Engineer: The target is the methyltransferase type 11 domain-containing protein from Archaea, and the binder is a 91-residue minibinder.
Target sequence: MLKAIKAKELYDKTAKLYNPRYRRIQFDKYKIALHDQLLDGEILDLGSGTGLLSKFLGKRIHQVDVSKGMLLLSRGRRVQADISKLPFRANKFDYVLSFSALMNAENPEAAVKEVKRVLKPGGTFIVTYLKSFDFTDILKRHFKLIDSRDCGEDVCFILKN
Starting binder: MLEAEVDGYTAKAFEVEKGGKVYLAIAIKNEKDEFKAAIPREGTLLEDLKEMLELAREAMANAEDYSDEFLKILSLVEKAAEKFIEAVENQ

A model of the two together, with the target as the first chain:
């Protein structure tokens, strides 16, 4: 049972990366969320997973994924760290983009507070999460809600710092 | 187990298994703080310690991106890895 569950999770991640239907669904989500955003300056991909967003944007961006209790070092601009304590200085980013990752955080409000800290004044936080979750109150406590969008299985919020 | 003192912190190197993979970790602790840095085990202990050292140095070369707290952690990891490499090479 546990062996089959773990194998399925690994297979699903690998299949998602190379599945044309999955890539199309994710790219459609990115288009809906990002079509009217300039996306200039410093960008953080929070909860980056396979790095599909960087491929969609066609550029290198800072990437952080979740690693509980342990900092994983790797080459390039990719770090796996506790998203409730990001390794970046305050006021670093013009954009923080988080697609389908906030619902995986152990402490979502701590993660949202860290996003606020690392965003520049006037910076933009774009976040999606499955419609079965509701983080609206947490988001509004720390950011100004500018827009909400239907991103298929996710709701999408565009927020200003 | 490798252990050293670095700038008032106790540093220990050990293996940890997570998600079916084995990692080389360096835990660094004082009376107030504890943190761990890790990389996958891919070679000998010496080779992996050298990789840890190189990755810490590469990250610190991009200091403008990171908080002062994170740069301190990287500096401690660098110093710990240096001591552990020396200890392993002298065995």
């Amino acid at each position: 049972m546990l062996k089959a569950i773990k194998a399925k999770e690994l297979y699903d991640k690998t299949a998602k990366l190379y599945n044309p239907r999955y890539r199309r669904i994710q790219f459609d989500k990115y288009k809906i969320a990002l079509h009217d955003q300039l996306l200039d300056g410093e960008i953080l991909d929070l909860g980056s997973g396979t790095g599909l967003l960087s491929k969609f944007l066609g550029k290198r961006i800072h990437q952080v994924d979740v690693s509980k209790g342990m900092l994983l070092l790797s080459r390039g601009r990719r770090v796996q760290a506790d998203i409730s304590k990001l390794p970046f200085r305050a006021n670093k980013f013009d954009y923080v983009l988080s697609f389908s990752a906030l619902m995986n955080a152990e402490n979502p409000e701590a993660a949202v507070k860290e996003v606020k800290r690392v965003l520049k004044p006037g910076g933009t936080f774009i976040v999606t999460y499955l419609k079965s979750f509701d983080f609206t109150d947490i988001l509004k406590r720390h950011f100004k809600l500018i827009d909400s969008r239907d991103c298929g299985e996710d709701v999408c919020f565009i927020l200003k710092n | 187990m490798l252990e050293a003192e670095v700038d008032g912190y106790t540093a220990k190197a050990f293996e940890v298994e997570k998600g079916g993979k084995v990692y080389l970790a360096i835990a660094i602790k004082n009376e107030k703080d504890e943190f761990k840095a890790a990389i996958p085990r891919e070679g000998t202990l010496l080779e992996d310690l050298k990789e840890m050292l190189e990755l810490a140095r590469e990250a610190m070369a991009n200091a403008e991106d990171y908080s002062d707290e994170f740069l301190k952690i990287l500096s401690l990891v660098e110093k710990a890895a240096e001591k552990f490499i020396e200890a392993v090479e002298n065995q």
All structures and binding effects discussed here are computed predictions; none has been measured.

Engineer: Could you give me your verdict on Lys18→Arg/Glu58→Asn: a help, a hindrance, or neither? In strand 2, the binder's Lys18 side chain hydrogen-bonds to the backbone of target Lys68. In helix 1, binder Glu58 forms a salt bridge with target Arg75.

Analyst: Neither, by prediction; the starting design stays the current lead. Arg18 keeps the hydrogen bond and adds contact with target Met70, while Asn58 only grazes Arg75. The backbones of binder Ala63 and Tyr66 also gain hydrogen bonds to target Arg89. Asn is uncharged, so the salt bridge goes, perhaps offset by the gains.

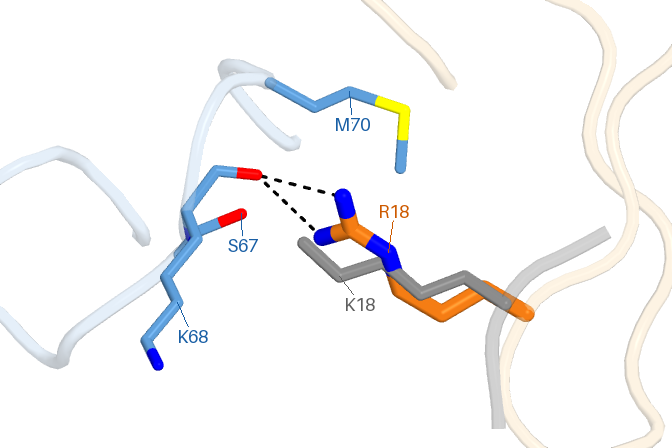
Lys18→Arg, with the old side chain in gray, the new one in orange, and target residues Ser67, Lys68 and Met70 in blue. Throughout, dashed lines are the polar contacts of just the one model drawn; the text counts only contacts that most of the models share.

Engineer: Judge the Ala38→Lys variant: does binding drop? Ala38, in strand 4, lies against target Met70 and pairs backbone to backbone with target Leu71 and Leu73.

Analyst: No, predicted binding holds steady, and the lead is unchanged. Lys38 keeps the strand pairing and touches both Met70 and Leu72, but binder Val16 loses its contact with Met70. Lysine's longer chain probably accounts for the extra reach, with no net benefit.

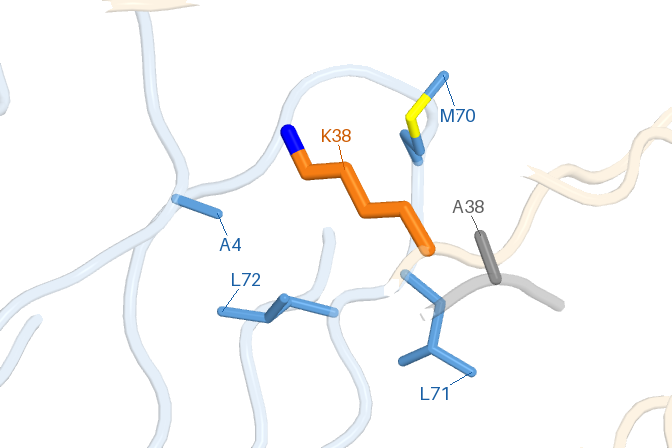
Ala38→Lys beside target residues Ala4, Met70, Leu71 and Leu72.

Engineer: Is the Glu69→Lys variant a weaker or stronger partner? Glu69 sits in helix 2 and forms a salt bridge with target Lys85.

Analyst: Apparently neither, so the lead stands. Lys69 has no lasting contact with the target in the model. Swapping a negative charge for a positive one removes the attraction to Lys85, yet the prediction hardly registers it, which suggests this salt bridge contributes little.

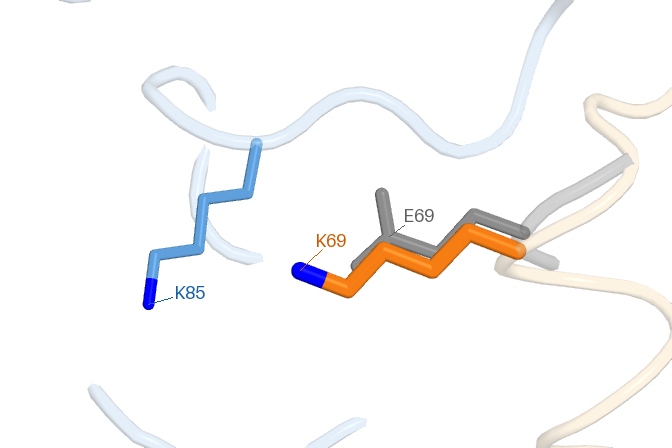
Glu69→Lys near target residue Lys85.

Engineer: Does Lys36→Arg leave the affinity intact? Lys36, in strand 4, rests against target Met70 and pairs through its backbone with target Leu71.

Analyst: Yes, predicted affinity is intact, and the lead is retained. Arg36 makes the same two contacts, although Val16 again loses Met70. One long, positively charged side chain replaces another, so a small effect is unsurprising.

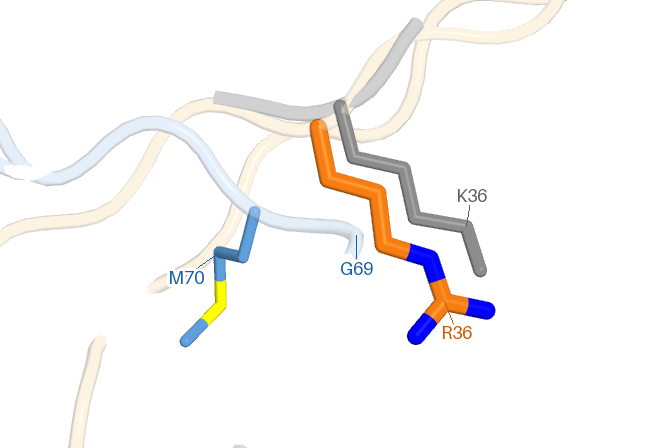
Lys36→Arg near target residues Gly69 and Met70.

Engineer: What about Leu55→Trp/Ser67→Phe: a help, a hindrance, or neither? Leu55, in helix 1, nestles against target Leu73, Ser74 and Arg75. Ser67, in the loop before helix 2, shares a backbone-to-backbone hydrogen bond with target Pro87.

Analyst: A hindrance: predicted binding is plainly worse, and the lead remains. Neither new side chain is placed reliably, so the contacts can't explain the loss. Both mutations bring in bulky aromatics, which may fit poorly, but the pair doesn't show which one matters.

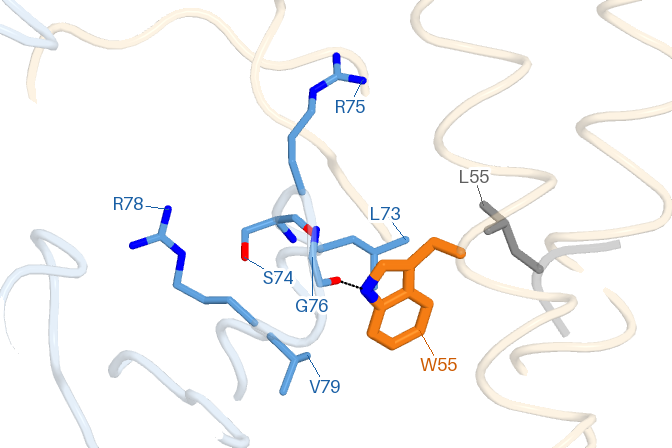
Leu55→Trp around target residues Leu73, Ser74, Arg75, Gly76, Arg78 and Val79.

Engineer: Does binding drop with Asp65→His? Asp65 is a loop residue that contacts target Lys92 and forms a salt bridge with it.

Analyst: No, it is predicted to hold steady, with no change of lead. His65 gives up the salt bridge but still touches Lys92, along with target Glu42, His62 and Phe93. It also hydrogen-bonds to Glu42 and pairs through its backbone with Arg89. Nearby, Tyr66 gains a backbone hydrogen bond to Arg89, and binder Asp68 a salt bridge with it. The new contacts may simply offset the lost charge pairing.

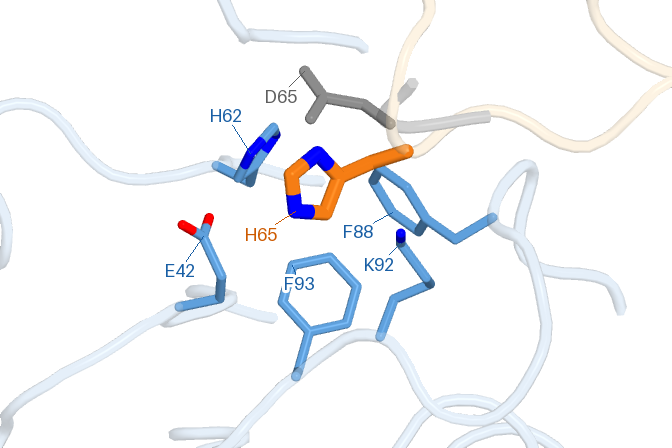
Asp65→His among target residues Glu42, His62, Phe88, Lys92 and Phe93.

Engineer: Weaker or stronger: Lys36→Glu/Glu58→Ile? Lys36 still touches Met70 and pairs with Leu71, and Glu58 still bridges to Arg75.

Analyst: Neither, as far as the prediction shows, and the lead holds. Glu36 keeps only the backbone pairing, Ile58 just brushes Arg75, and Val16 loses Met70. Tyr66 and Asp68 gain the same Arg89 contacts as in the His65 variant. Those may compensate for the losses, though the two mutations can't be judged separately.

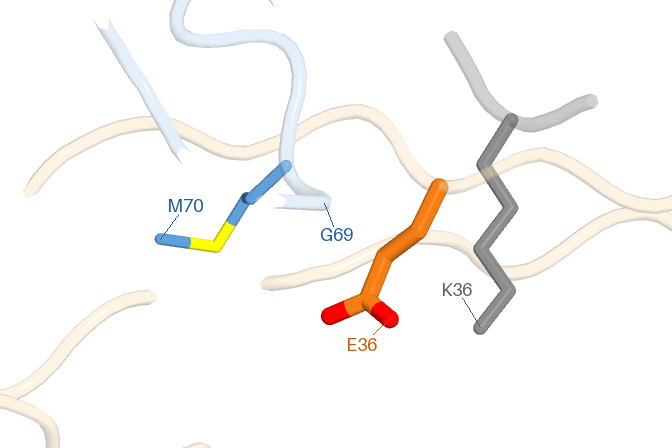
Lys36→Glu near target residues Gly69 and Met70.

Engineer: Does Leu55→Ile leave the affinity intact? Leu55 is the helix 1 residue set against Leu73, Ser74 and Arg75.

Analyst: No, predicted affinity increases by a large margin. This variant becomes the current lead, so Ile55 is carried forward. Ile55 touches the same three target residues. Around it, binder Ala37 gains contact with Leu73, binder Ile73 with target Leu71, and the Glu58 side chain now hydrogen-bonds to the backbone of target Gly76. Leucine and isoleucine are equally large and greasy, so the difference probably lies in shape.

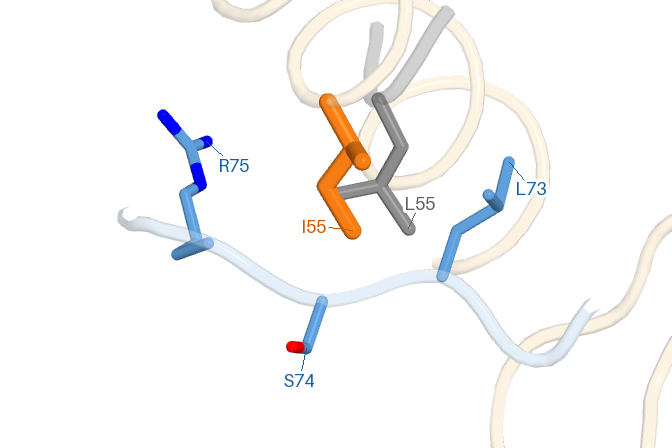
Leu55→Ile against target residues Leu73, Ser74 and Arg75.

Engineer: On that new lead, is Lys36→Tyr a help, a hindrance, or neither? Lys36 touches Met70 and pairs with Leu71.

Analyst: A severe hindrance, according to the prediction; the Ile55 lead stays. Tyr36 retains both contacts, but Ala37 loses Leu73. A rigid aromatic ring may suit this spot less well than lysine's flexible chain.

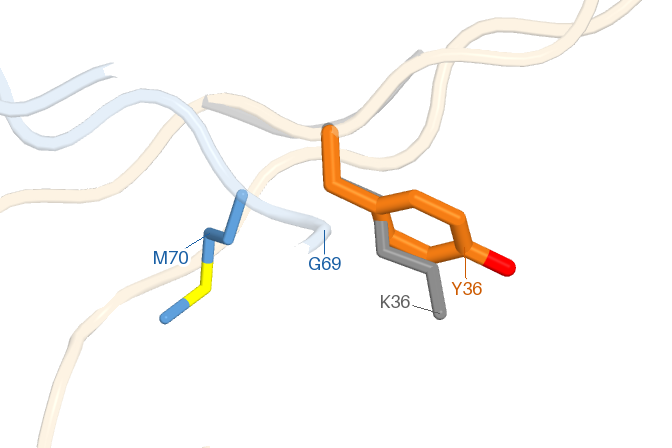
Lys36→Tyr near target residues Gly69 and Met70, with the old binder laid onto the new pose.

Engineer: Judge Ile39→Val/Glu58→Tyr: does binding drop? Ile39, in strand 4, presses on Leu73, and the Glu58 side chain hydrogen-bonds to the backbone of Gly76.

Analyst: Yes, the predicted drop is large, and the lead is unchanged. Val39 now only skims Leu73, Tyr58 only skims Gly76, and Ile73 loses Leu71. Valine is smaller than isoleucine, which may weaken the greasy contact, but the damage can't be divided between the two mutations.

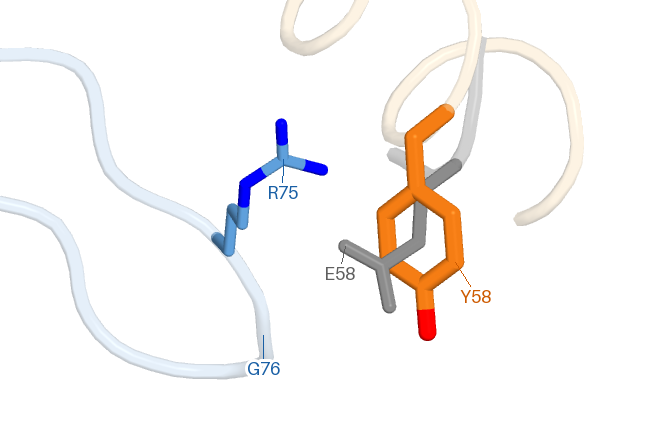
Glu58→Tyr near target residues Arg75 and Gly76.

Engineer: Is Ala38→Ser/Ser67→Val a weaker or stronger partner? Ala38 touches Met70 and pairs with Leu71 and Leu73; Ser67 pairs through its backbone with Pro87.

Analyst: Much weaker, by prediction, so the lead remains. Both positions keep their contacts, and Val67 even adds packing against Pro87 and Arg89. The one recorded loss is Ile73 against Leu71, which hardly seems enough to explain so large a fall.

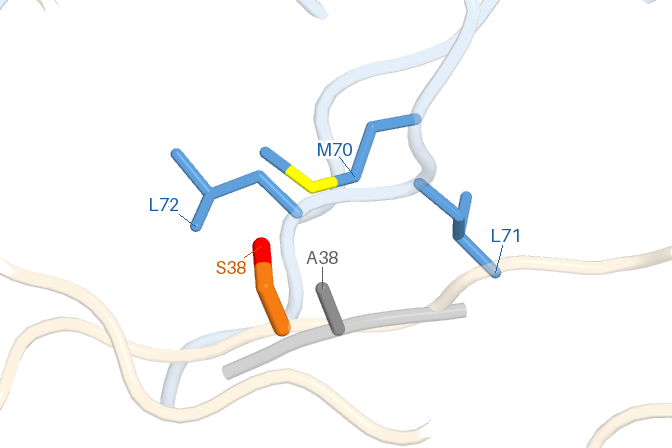
Ala38→Ser beside target residues Met70, Leu71 and Leu72.

Engineer: Does Ile55→Val leave the affinity intact? Ile55 sits against Leu73, Ser74 and Arg75.

Analyst: No, predicted affinity falls sharply, and Ile55 stays in the lead. Val55 touches the same three residues, but it is smaller, so it probably fills the site less completely.

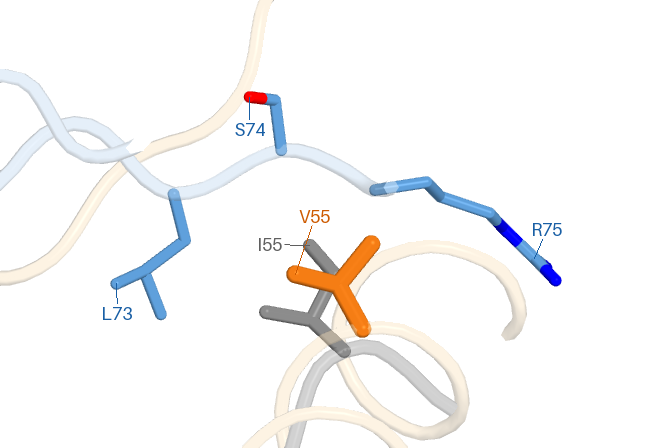
Ile55→Val against target residues Leu73, Ser74 and Arg75.

Engineer: And Ala38→Arg: a help, a hindrance, or neither? Ala38 has its Met70 contact and its pairing with Leu71 and Leu73.

Analyst: A hindrance, with predicted binding plainly worse; the lead stands. Arg38 keeps the pairing, touches Met70 and Leu72, and hydrogen-bonds to target Ser67. Meanwhile, Val16 loses Met70 and Ile73 loses Leu71. Arginine's bulk may disturb these neighbors, so added contacts needn't mean a better predicted fit.

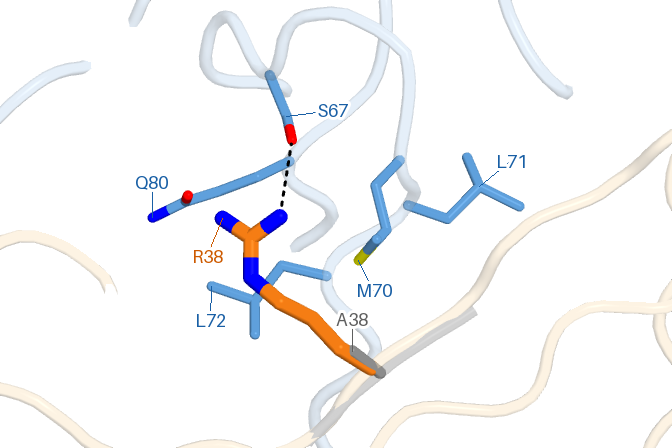
Ala38→Arg near target residues Ser67, Met70, Leu71, Leu72 and Gln80, with the old binder laid onto the new pose.

Engineer: Does binding drop with Glu3→Lys/Ala61→Glu? Glu3 is in strand 1 and Ala61 in helix 1, and neither has a lasting contact with the target.

Analyst: Yes, it is predicted to drop, and the lead is kept. The new residues don't settle on the target either, and binder Phe70 actually gains contact with target Val79. The contacts offer no explanation.

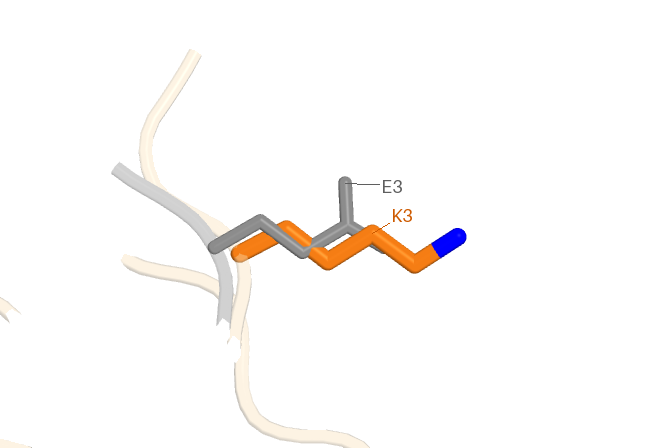
Glu3→Lys, with no target residue close enough to be drawn.

Engineer: Weaker or stronger: Ala38→Asn/Ala59→Lys? Ala38 makes its usual strand contacts, while Ala59, in helix 1, has no lasting contact.

Analyst: Much stronger, by prediction. This variant becomes the current lead, carrying Asn38 and Lys59 alongside Ile55. Asn38 keeps the old contacts, and its side chain adds a hydrogen bond to the backbone of Leu71. The Lys59 side chain hydrogen-bonds to the backbones of target Ser74, Gly76 and Arg78. Val16 and Lys36 lose their Met70 contacts, and Lys36 its pairing with Leu71. The new polar side chains probably outweigh those losses, but the credit can't be split between them.

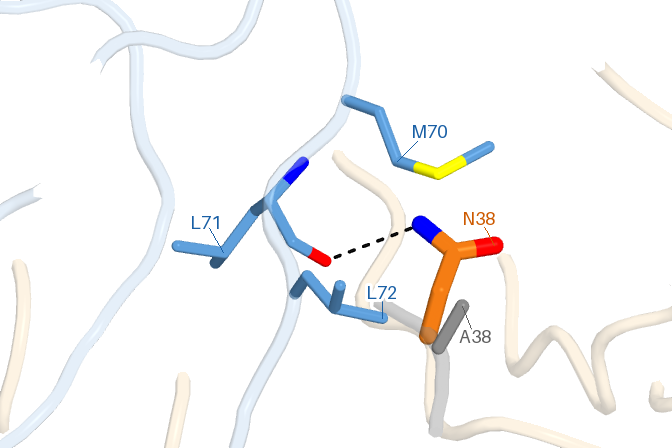
Ala38→Asn beside target residues Met70, Leu71 and Leu72.

Engineer: Does Tyr23→Phe/Ile55→Gln leave that lead's affinity intact? Tyr23, in strand 3, lies against Met70 and Leu72; Ile55 is against Leu73, Ser74 and Arg75.

Analyst: No, predicted affinity drops heavily, and the lead stays. Phe23 and Gln55 keep those contacts, and the Gln55 side chain adds a hydrogen bond to the backbone of Ser74. Lys59 and binder Leu74 gain contact with Leu73, while Glu58 loses Arg75. Polar glutamine may suit this greasy site poorly, but Phe23 could share the blame.

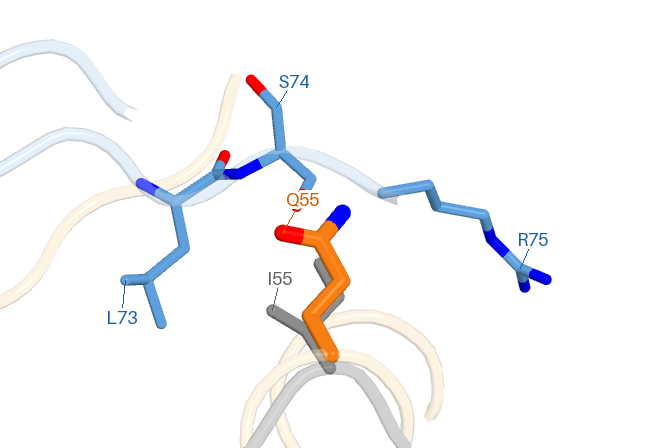
Ile55→Gln against target residues Leu73, Ser74 and Arg75.

Engineer: Is Tyr23→Trp/Glu54→Arg a help, a hindrance, or neither? Tyr23 lies on Met70 and Leu72, and Glu54, in helix 1, only grazes Arg75.

Analyst: A strong hindrance, by prediction, so the lead is unchanged. Trp23 covers the same two residues, and Leu74 gains Leu73. Arg54, however, sets a positive charge close to positively charged Arg75. That repulsion is a likely contributor, though Trp23 isn't cleared.

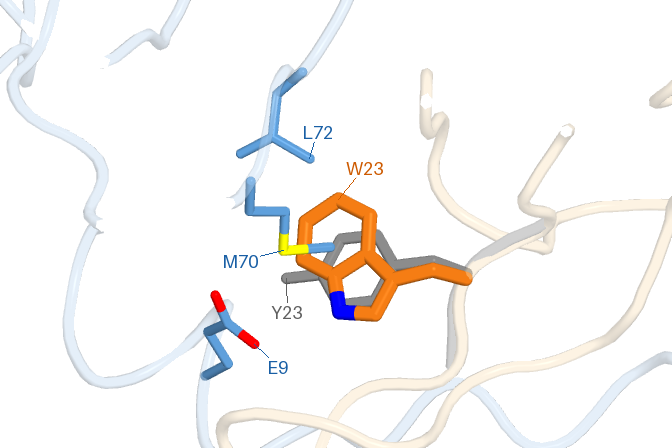
Tyr23→Trp near target residues Glu9, Met70 and Leu72, with the old binder laid onto the new pose.

Engineer: Judge Asn38→His: does binding drop? Asn38 touches Met70, pairs with Leu71 and Leu73, and its side chain hydrogen-bonds to the backbone of Leu71.

Analyst: No, it is predicted to hold steady, and Asn38 stays. His38 preserves all of those contacts and adds Leu72. Both side chains are polar and make the same hydrogen bond, which fits the even result.

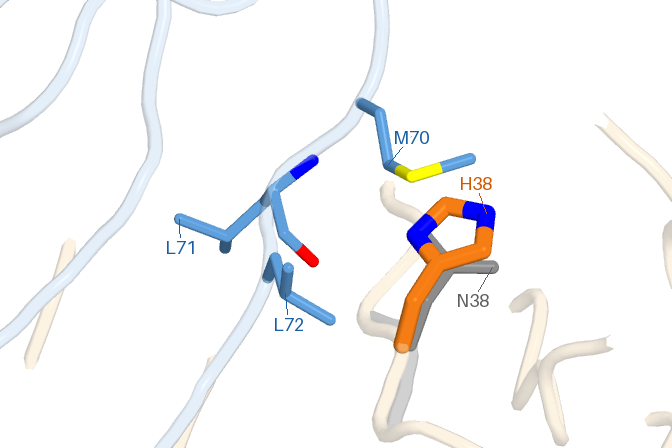
Asn38→His beside target residues Met70, Leu71 and Leu72.

Engineer: Which design finishes as the overall best?

Analyst: The one with Leu55→Ile, Ala38→Asn and Ala59→Lys, predicted to bind far more strongly than the starting design.
Final binder: MLEAEVDGYTAKAFEVEKGGKVYLAIAIKNEKDEFKANIPREGTLLEDLKEMLEIAREKMANAEDYSDEFLKILSLVEKAAEKFIEAVENQ

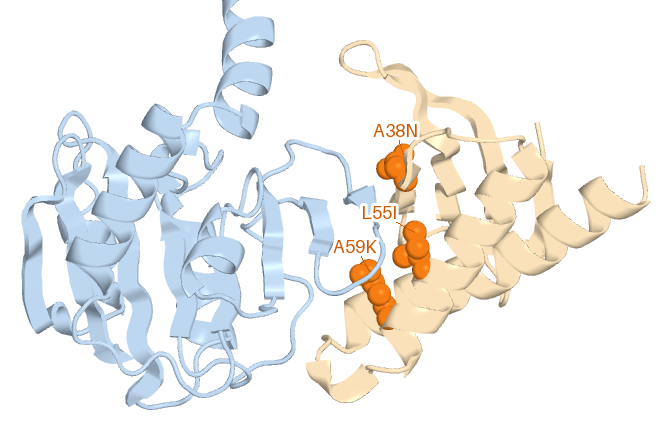
The whole final complex, with the target in pale blue, the binder in pale orange, and the side chains that differ from the start as orange spheres.

Engineer: So what does this target want from a binder?

Analyst: The predictions favor a greasy center. Position 55 matters most clearly: isoleucine beats both leucine and valine against Leu73, Ser74 and Arg75, so size and shape both seem to count. Tyr23 and Ile39 also cover the target's Met70 to Leu73 stretch and are best kept, though their replacements were only tested in pairs.

Around that center, the predictions favor side chains that hydrogen-bond to the target's exposed backbone. Asn38 and Lys59 do so, but their gain is a joint one. Histidine serves about as well as asparagine at 38, whereas arginine there looks harmful on the Ile55 lead. At 36, keep lysine and avoid tyrosine; arginine was neutral on the starting design.

Near Arg75, negative residues such as Glu51 look sensible, and added positive charge looks risky. At the edge, single changes at Asp65 and Glu69 made little predicted difference, so those salt bridges seem less critical. Leave Ser67 alone, since both variants that changed it did worse, each alongside another mutation. Above all, contacts alone are an imperfect guide: several variants kept theirs and were still predicted to bind far less well.